Side-chain swaps in a nanobody designed against PqqD

The target is PqqD, the pyrroloquinoline quinone biosynthesis peptide chaperone from Deinococcus.

Target sequence: MSLHLYRGARLRYDRTREQHVLLRAEEVTELNATAFEILSLCDGRSDAAVVAELLTRYPQADPAELAADVAEFLAEAQASQWIQRTEGTP

Starting nanobody, numbered sequentially rather than by an antibody scheme: QVQLQESGGGLVQPGGSLRLSCAASGSTLRIVGDGWYRQAPGKQRELVAAINSGGSTDYADSVKGRFTISRDNAKNTVYLQMNSLKPEDTAVYYCTARLNFINNDYWGQGTQVTVSS

Computed backbone of the complex, before any changes:
């Protein structure tokens, strides 16, 4: 399954709030750094590929803990329609 | 997403007690902090009590020793035990929550507490 931002959702930096936000359906959600990085990696790659890229960036991280954090966030992001999944060809 | 629902407000005489509850639902993200704020008519909203996921608490000076914030993680519910209530405690009380990953605070609709003889 390939991860993408939900149709019409956008990531941007809000200069007034001095933080990254997700814009969707006239809602502004203020993201911490981890959430922003995860969403930025939803560019057609799989869940596993998101985790793999973050482990490359943070080699000191515990793989199981990082995978659990990513899974927690992606589940909420899908339920909130911040991301969508599409069938991908391997 | 998360929904916060307060309960337990009402009318009470000075010196009485109330226990407010705030149940959280509708999100799979962990709650990393909870709080209670209050707003009296014509006044600014003020922090009353806060609790983090590690159990550390903080209180406004005006309620220290009278109010206690606590959390039941199994019920995903935060409480405010209010003892020795005074007329100046009269306000609408709001619960708040902060979720992991998200910097927005989420707010309940509020519950009225009235302390009057």
């Amino acid at each position: 399954m390939s991860l993408h931002l939900y149709r019409g959702a956008r990531l941007r930096y809000d200069r007034t709030r001095e933080q990254h936000v997700l814009l969707r359906a006239e809602e502004v959600t203020e993201l911490n750094a981890t959430a922003f990085e995860i969403l930025s990696l939803c560019d057609g790659r799989s869940d596993a590929a998101v985790v793999a890229e973050l482990l490359t960036r943070y080699p000191q991280a515990d793989p199981a803990e990082l995978a659990a954090d990513v899974a927690e966030f992606l589940a909420e992001a899908q339920a909130s329609q911040w991301i969508q999944r599409t069938e991908g060809t391997p | 997403q998360v929904q916060l629902q307060e309960s337990g407000g009402g009318l009470v005489q000075p010196g009485g007690s109330l226990r407010l509850s705030c149940a959280a639902s509708g999100s799979t993200l962990r709650i990393v902090g909870d709080g209670w704020y209050r707003q009296a008519p014509g006044k600014q909203r003020e922090l009353v009590a806060a609790i983090n996921s590690g159990g550390s608490t903080d209180y406004a000076d005006s309620v220290k020793g009278r109010f206690t914030i606590s959390r039941d993680n199994a019920k995903n519910t935060v409480y405010l035990q209010m003892n020795s209530l005074k007329p100046e405690d009269t306000a609408v009380y709001y619960c708040t929550a902060r979720l992991n990953f998200i910097n927005n605070d989420y707010w309940g609709q509020g519950t009225q507490v009235t302390v009057s003889s």

All structures and binding outcomes described here are computed predictions, not measurements.

The first candidate combines Arg30→Lys and Asp34→Asn in CDR1 with Asn104→Gln in CDR3. Arg30 forms salt bridges with target Asp69 and Glu72, Asp34 has no steady contact, and Asn104 hydrogen-bonds to the backbone of target Glu30. With these swaps installed, the nanobody is predicted to be an inferior binder, and the starting sequence remains the working design. No reliable binding pose emerges. Lysine keeps the charge but may span two carboxylates less well than arginine, although the three swaps cannot be separated.

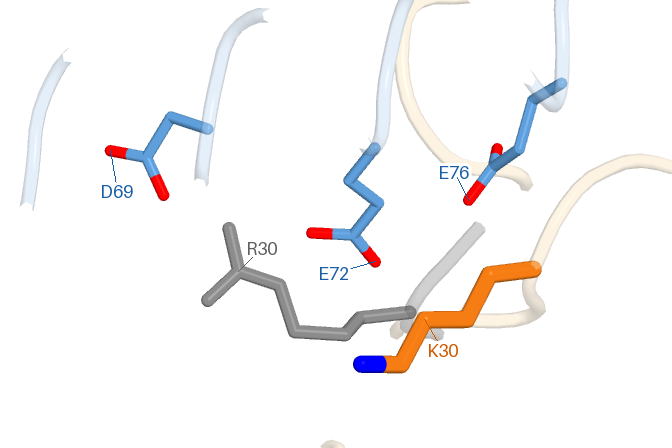
Arg30→Lys beside target Asp69, Glu72 and Glu76, with the old side chain in gray, the new one in orange and target residues in blue. Each close-up shows one of several predicted models, with close polar atoms joined by dashes; the text counts only contacts that most of the models share.

The next candidate carries Ser27→Gly, Leu29→Ile and Asn104→Gln. Ser27 hydrogen-bonds to target Glu76, Leu29 rests against the helix bearing Glu72 and Glu76, and Asn104 contacts Glu30. Relative to the working design, the set makes the predicted interaction much weaker and leaves the pose uncertain. Glycine removes a hydroxyl and isoleucine moves a branch toward the backbone, either of which could loosen CDR1.

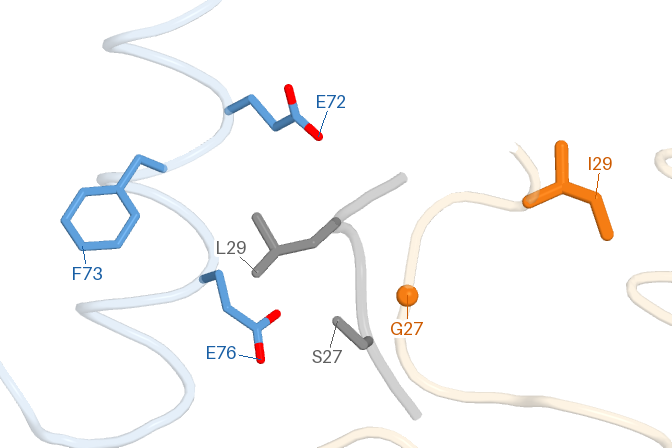
Leu29→Ile and Ser27→Gly, overlaid on the earlier pose near target Glu72, Phe73 and Glu76.

Arg30→Met alone replaces the side chain that pairs with target Asp69 and Glu72. The computed outcome against the working design is a large loss, with no dependable placement on the target. Methionine is long but neutral, so it probably cannot stand in for a guanidinium group on this acidic helix.

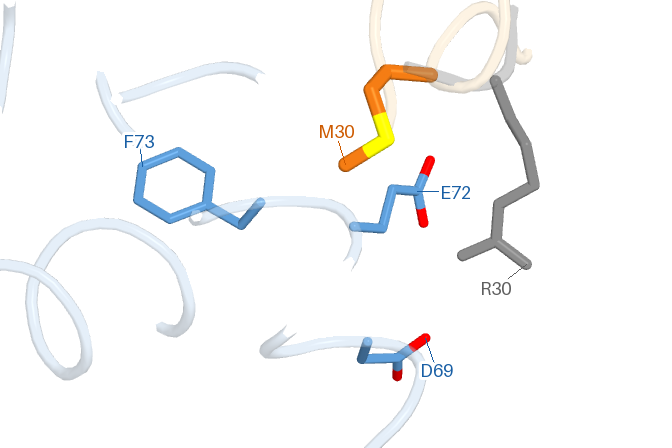
Arg30→Met, overlaid on the earlier pose near target Asp69, Glu72 and Phe73.

Ser27→Gln, Arg30→Pro and Phe101→Leu come together. The first two positions bond to the acidic helix, while Phe101 in CDR3 lies against target Thr34, Ala35, Asp69, Glu72 and Phe73 and shares a backbone hydrogen bond with Asn32. This candidate is modelled to bind far more weakly than the working design, and its contacts are unresolved. Proline lacks both a charge and a backbone NH, and leucine offers less surface than phenylalanine, so several causes are plausible.

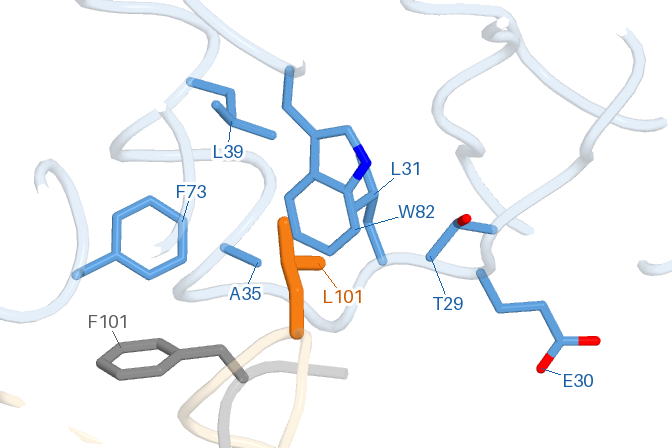
Phe101→Leu among target Leu31, Ala35, Phe73 and Trp82.

Leu29→Met changes the residue lying against target Glu72 and Glu76. With this swap, the nanobody is expected to bind much less strongly, and it finds no well-defined pose. Both side chains are hydrophobic, which suggests that leucine's particular shape matters here.

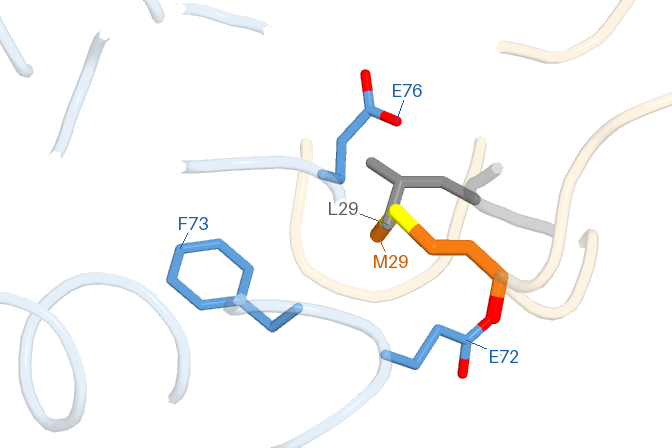
Leu29→Met beside target Glu72, Phe73 and Glu76.

Ser27→Thr adds a methyl group to a CDR1 residue that hydrogen-bonds to target Glu76. The swap is predicted to be a large improvement, and this candidate becomes the working design. Thr27 makes the same hydrogen bond, so its contacts alone do not explain the gain. Its branched side chain may restrict the loop and hold the hydroxyl more steadily toward the carboxylate.

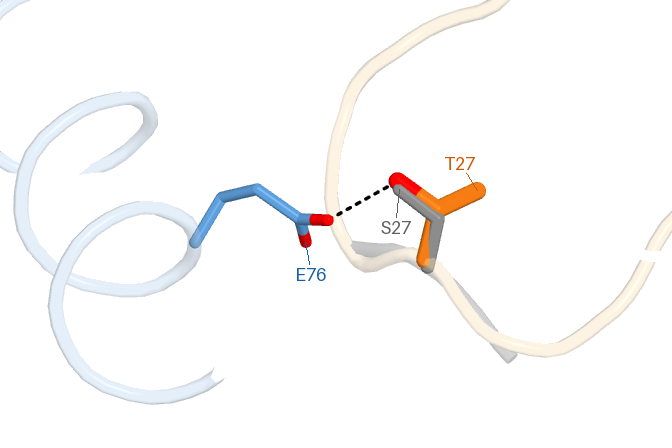
Ser27→Thr beside target Glu76.

Asn103→Lys alters CDR3. In the working design, Asn103 pairs backbone to backbone with target Glu30, hydrogen-bonds to Gln19 and the Leu31 backbone, and touches Asn32. With lysine installed, the nanobody is predicted to be a far inferior binder with no settled pose. A positive charge near Glu30 might seem suitable, but the site probably favors a short amide that fits close to the target backbone.

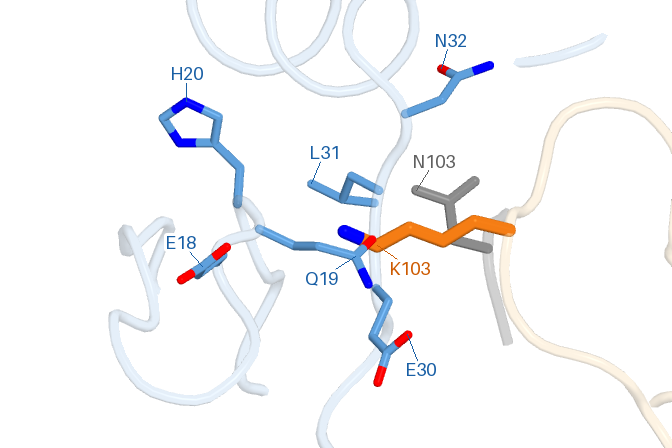
Asn103→Lys, overlaid on the earlier pose near target Gln19, Glu30, Leu31 and Asn32.

Asn100→His replaces a CDR3 residue that only grazes target Glu72. Relative to the working design, it makes the modelled interaction much weaker, and the nanobody cannot be placed reliably. With so little contact to lose, the reason is unclear.

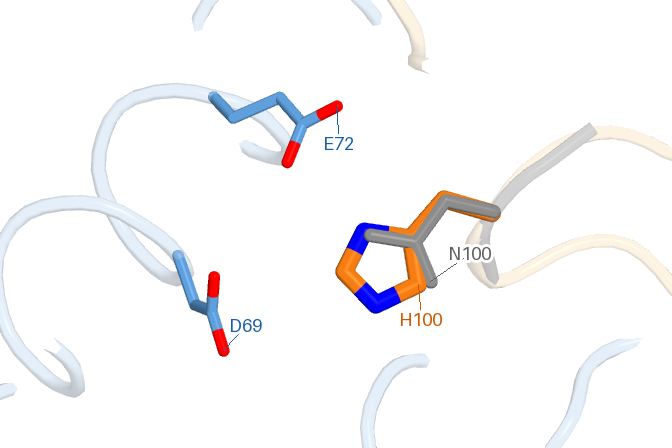
Asn100→His beside target Asp69 and Glu72.

Thr28→Ser removes a methyl group from a CDR1 residue that hydrogen-bonds to target Glu76 through both backbone and side chain. The predicted outcome is a large loss against the working design, and the pose is uncertain. Serine retains the hydroxyl, so threonine's branch may be what orients these bonds, as proposed for binder position 27.

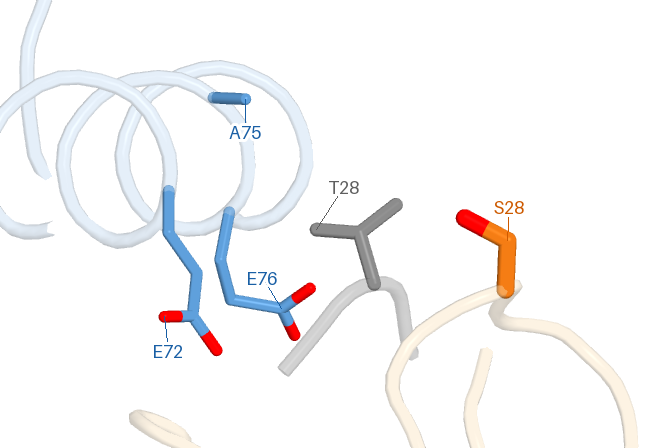
Thr28→Ser, overlaid on the earlier pose near target Glu72, Ala75 and Glu76.

Another candidate combines Gly26→Ser, Thr28→Pro and Asn103→Thr. Gly26 brushes target Glu76, Thr28 bonds to it, and Asn103 lies along Glu30, Leu31 and Asn32. This nanobody is computed to bind far more weakly than the working design, without a clear pose. Proline cannot donate either of Thr28's hydrogen bonds, and threonine lacks Asn103's amide, but the share of each swap is unknown.

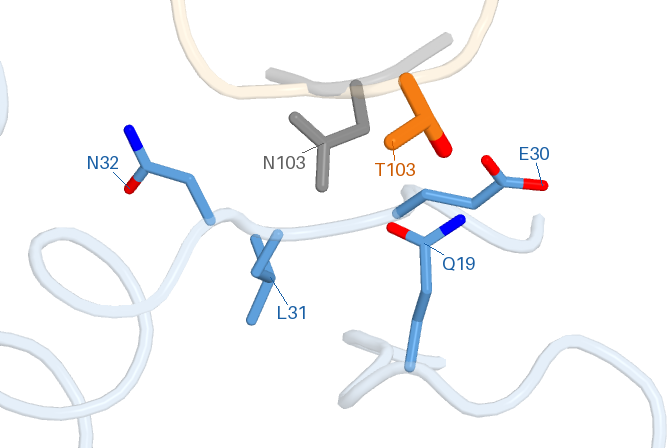
Asn103→Thr, overlaid on the earlier pose near target Gln19, Glu30, Leu31 and Asn32.

Leu29→Tyr, Arg30→His and Asn104→Arg change two residues facing the target's acidic helix and one bonded to its strand at Glu30. So edited, the nanobody is expected to bind much less strongly, and no new contacts can be assigned. Histidine is short and mostly neutral, so it is unlikely to preserve the salt bridges, and the two larger side chains may add crowding.

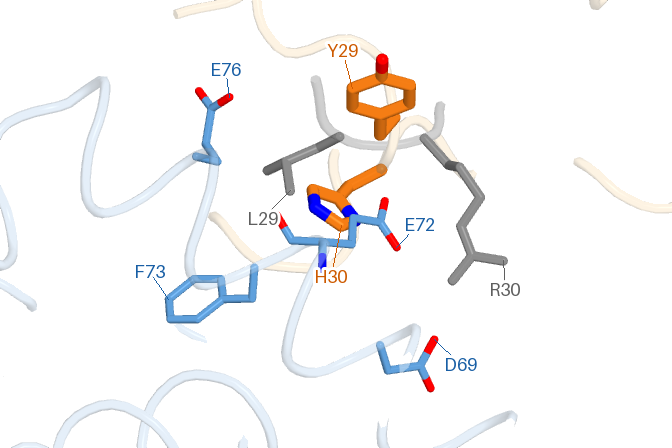
Leu29→Tyr and Arg30→His, overlaid on the earlier pose near target Asp69, Glu72, Phe73 and Glu76.

Leu29→Ile, now on its own, reshapes the side chain against target Glu72 and Glu76. It is predicted to be a major setback, leaving no trustworthy pose. Because the two residues are isomers, the likely cause is the position of the branch, which affects both packing and backbone preference.

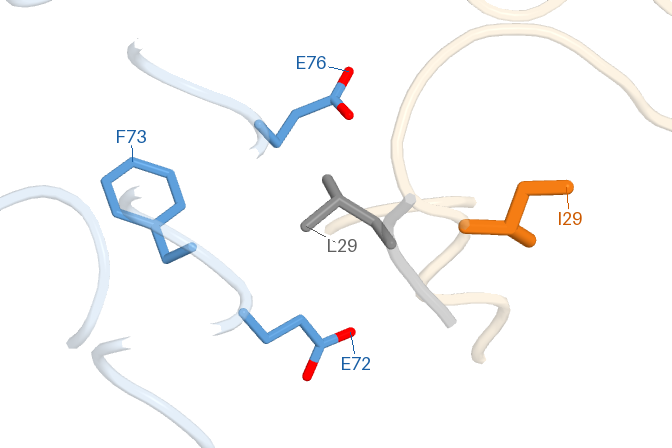
Leu29→Ile, overlaid on the earlier pose near target Glu72, Phe73 and Glu76.

Asn103→Phe puts an aromatic ring in place of the amide beside target Gln19, Glu30, Leu31 and Asn32. With it installed, the nanobody is modelled as a far inferior binder whose position is unresolved. The ring is bulky and cannot make the amide's hydrogen bonds, which again suggests a close, polar site.

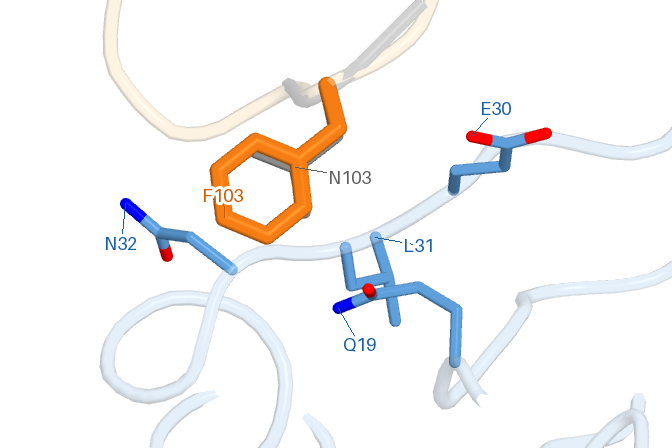
Asn103→Phe among target Gln19, Glu30, Leu31 and Asn32.

Asn104→Tyr replaces the CDR3 residue that touches target Glu30 and hydrogen-bonds to its backbone. Relative to the working design, the predicted interaction is much weaker and has no consistent geometry. Tyrosine can donate a hydrogen bond, but its rigid ring probably holds the hydroxyl too far out for this strand.

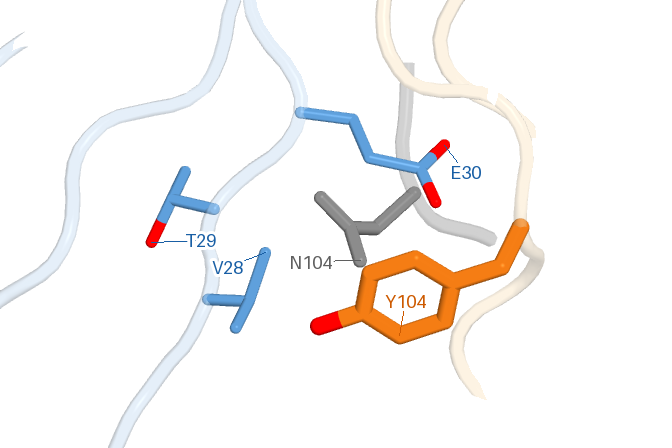
Asn104→Tyr beside target Val28, Thr29 and Glu30.

Arg30→Asn substitutes a short amide for the partner of target Asp69 and Glu72. The computed outcome is a large loss against the working design, with no credible pose. Taken with the methionine result, this suggests that neither length nor polarity alone replaces arginine's long, charged side chain.

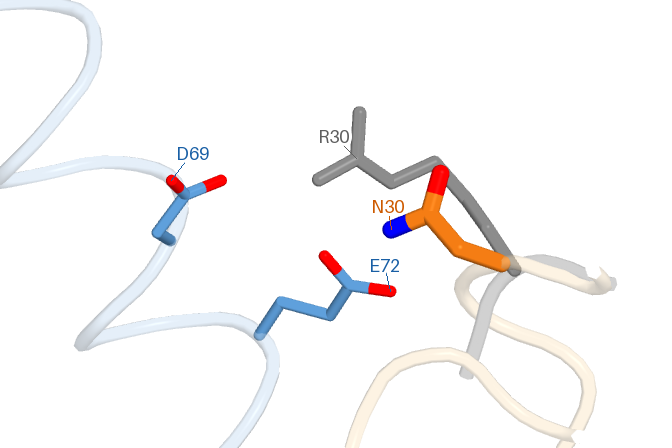
Arg30→Asn beside target Asp69 and Glu72.

Leu29→Phe enlarges the hydrophobic residue against target Glu72 and Glu76. This candidate is predicted to bind far more weakly than the working design, and its pose is indeterminate. Methionine, isoleucine and phenylalanine have each fared poorly alone, consistent with a close fit to leucine.

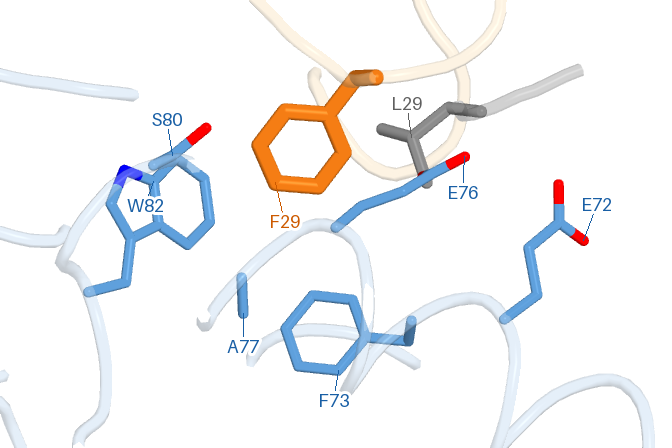
Leu29→Phe near target Glu72, Phe73, Glu76 and Trp82.

Thr28→Arg, Phe101→Tyr and Asn103→His are introduced together. Thr28 bonds to target Glu76, Phe101 lies against Ala35, Phe73 and their neighbors, and Asn103 pairs with Glu30. With these swaps, the nanobody is expected to bind much less strongly, and no convincing complex forms. All three replacements are larger and may disturb closely fitted contacts, though none can be singled out.

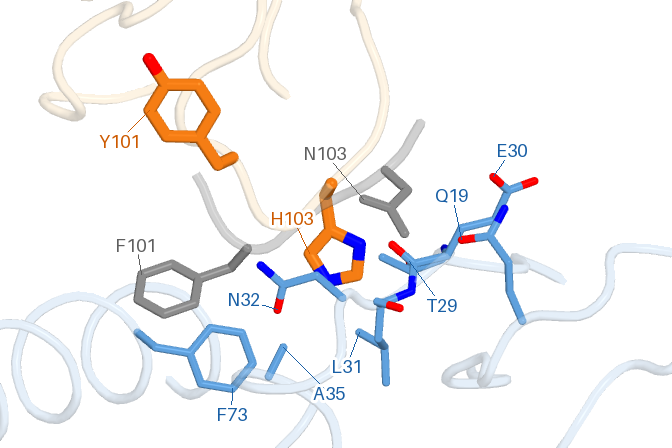
Phe101→Tyr and Asn103→His, overlaid on the earlier pose near target Glu30, Asn32, Ala35 and Phe73.

Phe101→Tyr alone adds a hydroxyl to the ring lying against target Thr34, Ala35, Asp69, Glu72 and Phe73. It is predicted to be a major setback, with the binding mode left uncertain. The site may lack room for the hydroxyl or bury it without a partner.

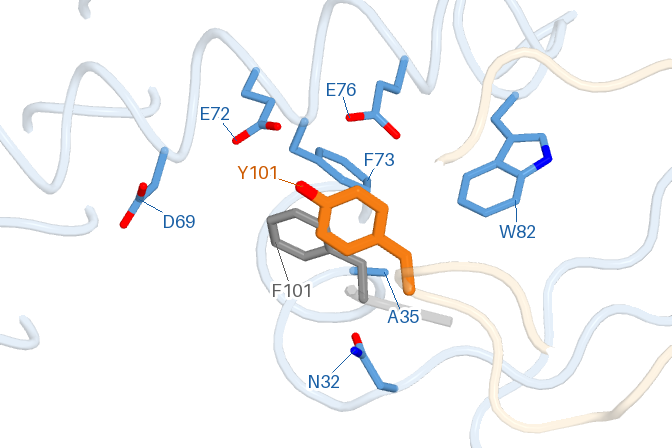
Phe101→Tyr among target Asn32, Ala35, Asp69, Glu72 and Phe73.

Asp34→Asn, Asn100→His and Asn104→Gln form the next candidate. Asp34 has no steady contact, Asn100 skims target Glu72, and Asn104 touches Glu30 and bonds to its backbone. With these swaps installed, the nanobody is predicted to be a superior binder, and it becomes the working design. His100 now hydrogen-bonds to target Glu72, Gln104 keeps the bond to the Glu30 backbone, and Asn34 still makes no steady contact. Nearby, binder Asn103 gains packing against target Leu31 but loses its hydrogen bond to Gln19, and Phe101 no longer rests on target Thr34.

The new histidine bond may help, as may removing a negative charge from a binder that faces an acidic surface. However, Asn100→His alone was a large predicted loss, and the other two swaps appeared in a weaker candidate alongside Arg30→Lys. The gain therefore belongs to the combination.

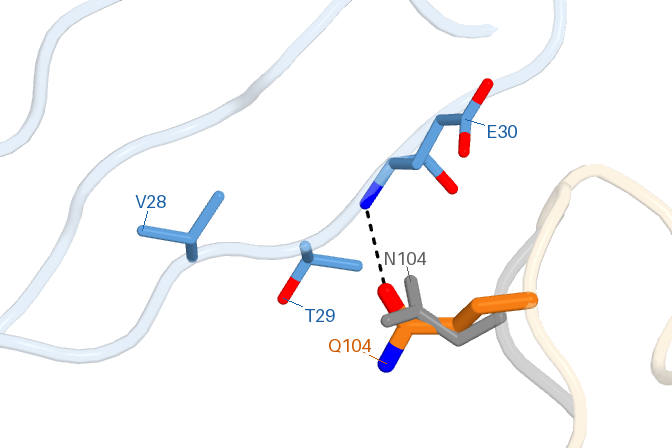
Asn104→Gln beside target Val28, Thr29 and Glu30.

The best design overall carries Ser27→Thr, Asp34→Asn, Asn100→His and Asn104→Gln. It is predicted to bind far better than the starting nanobody, with moderate confidence in the modelled interface.

Final sequence: QVQLQESGGGLVQPGGSLRLSCAASGTTLRIVGNGWYRQAPGKQRELVAAINSGGSTDYADSVKGRFTISRDNAKNTVYLQMNSLKPEDTAVYYCTARLHFINQDYWGQGTQVTVSS

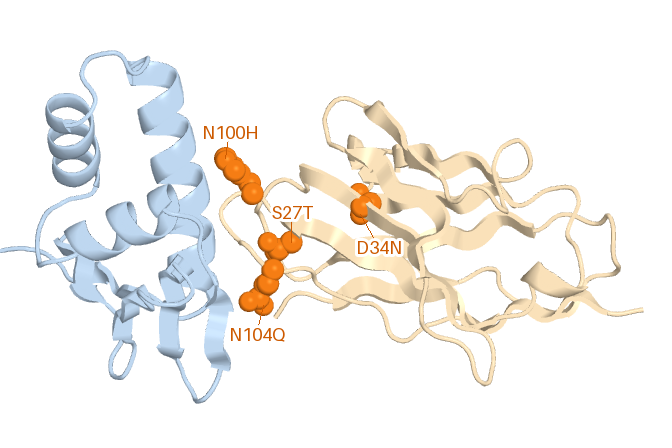
The final complex, with the target in pale blue, the binder in pale orange and the side chains that differ from the start as orange spheres.

The predictions favor a binder that engages both the target's acidic helix and its strand around Glu30. On the helix, they favor threonines at binder positions 27 and 28 to hydrogen-bond with Glu76, leucine at 29 to pack against Glu72 and Glu76, and arginine at 30 to bridge Asp69 and Glu72. In CDR3, they favor phenylalanine at 101 against target Ala35 and Phe73, with its backbone bonded to Asn32. Binder Ile102 supplies packing against target Thr29 and Trp82, although no alternative was tried. Along the strand, they favor the compact asparagine at 103 and an amide at 104 that reaches the Glu30 backbone. Histidine at 100 is favored only in company with binder Asn34 and Gln104.

The predictions argue against removing the charge at binder position 30, reshaping Leu29, trimming Thr28, adding a hydroxyl to Phe101, lengthening Asn103, or placing aromatic rings at 103 or 104. Even conservative swaps can bring large predicted losses, so this target appears to select for exact side-chain shape as well as charge and hydrogen bonding.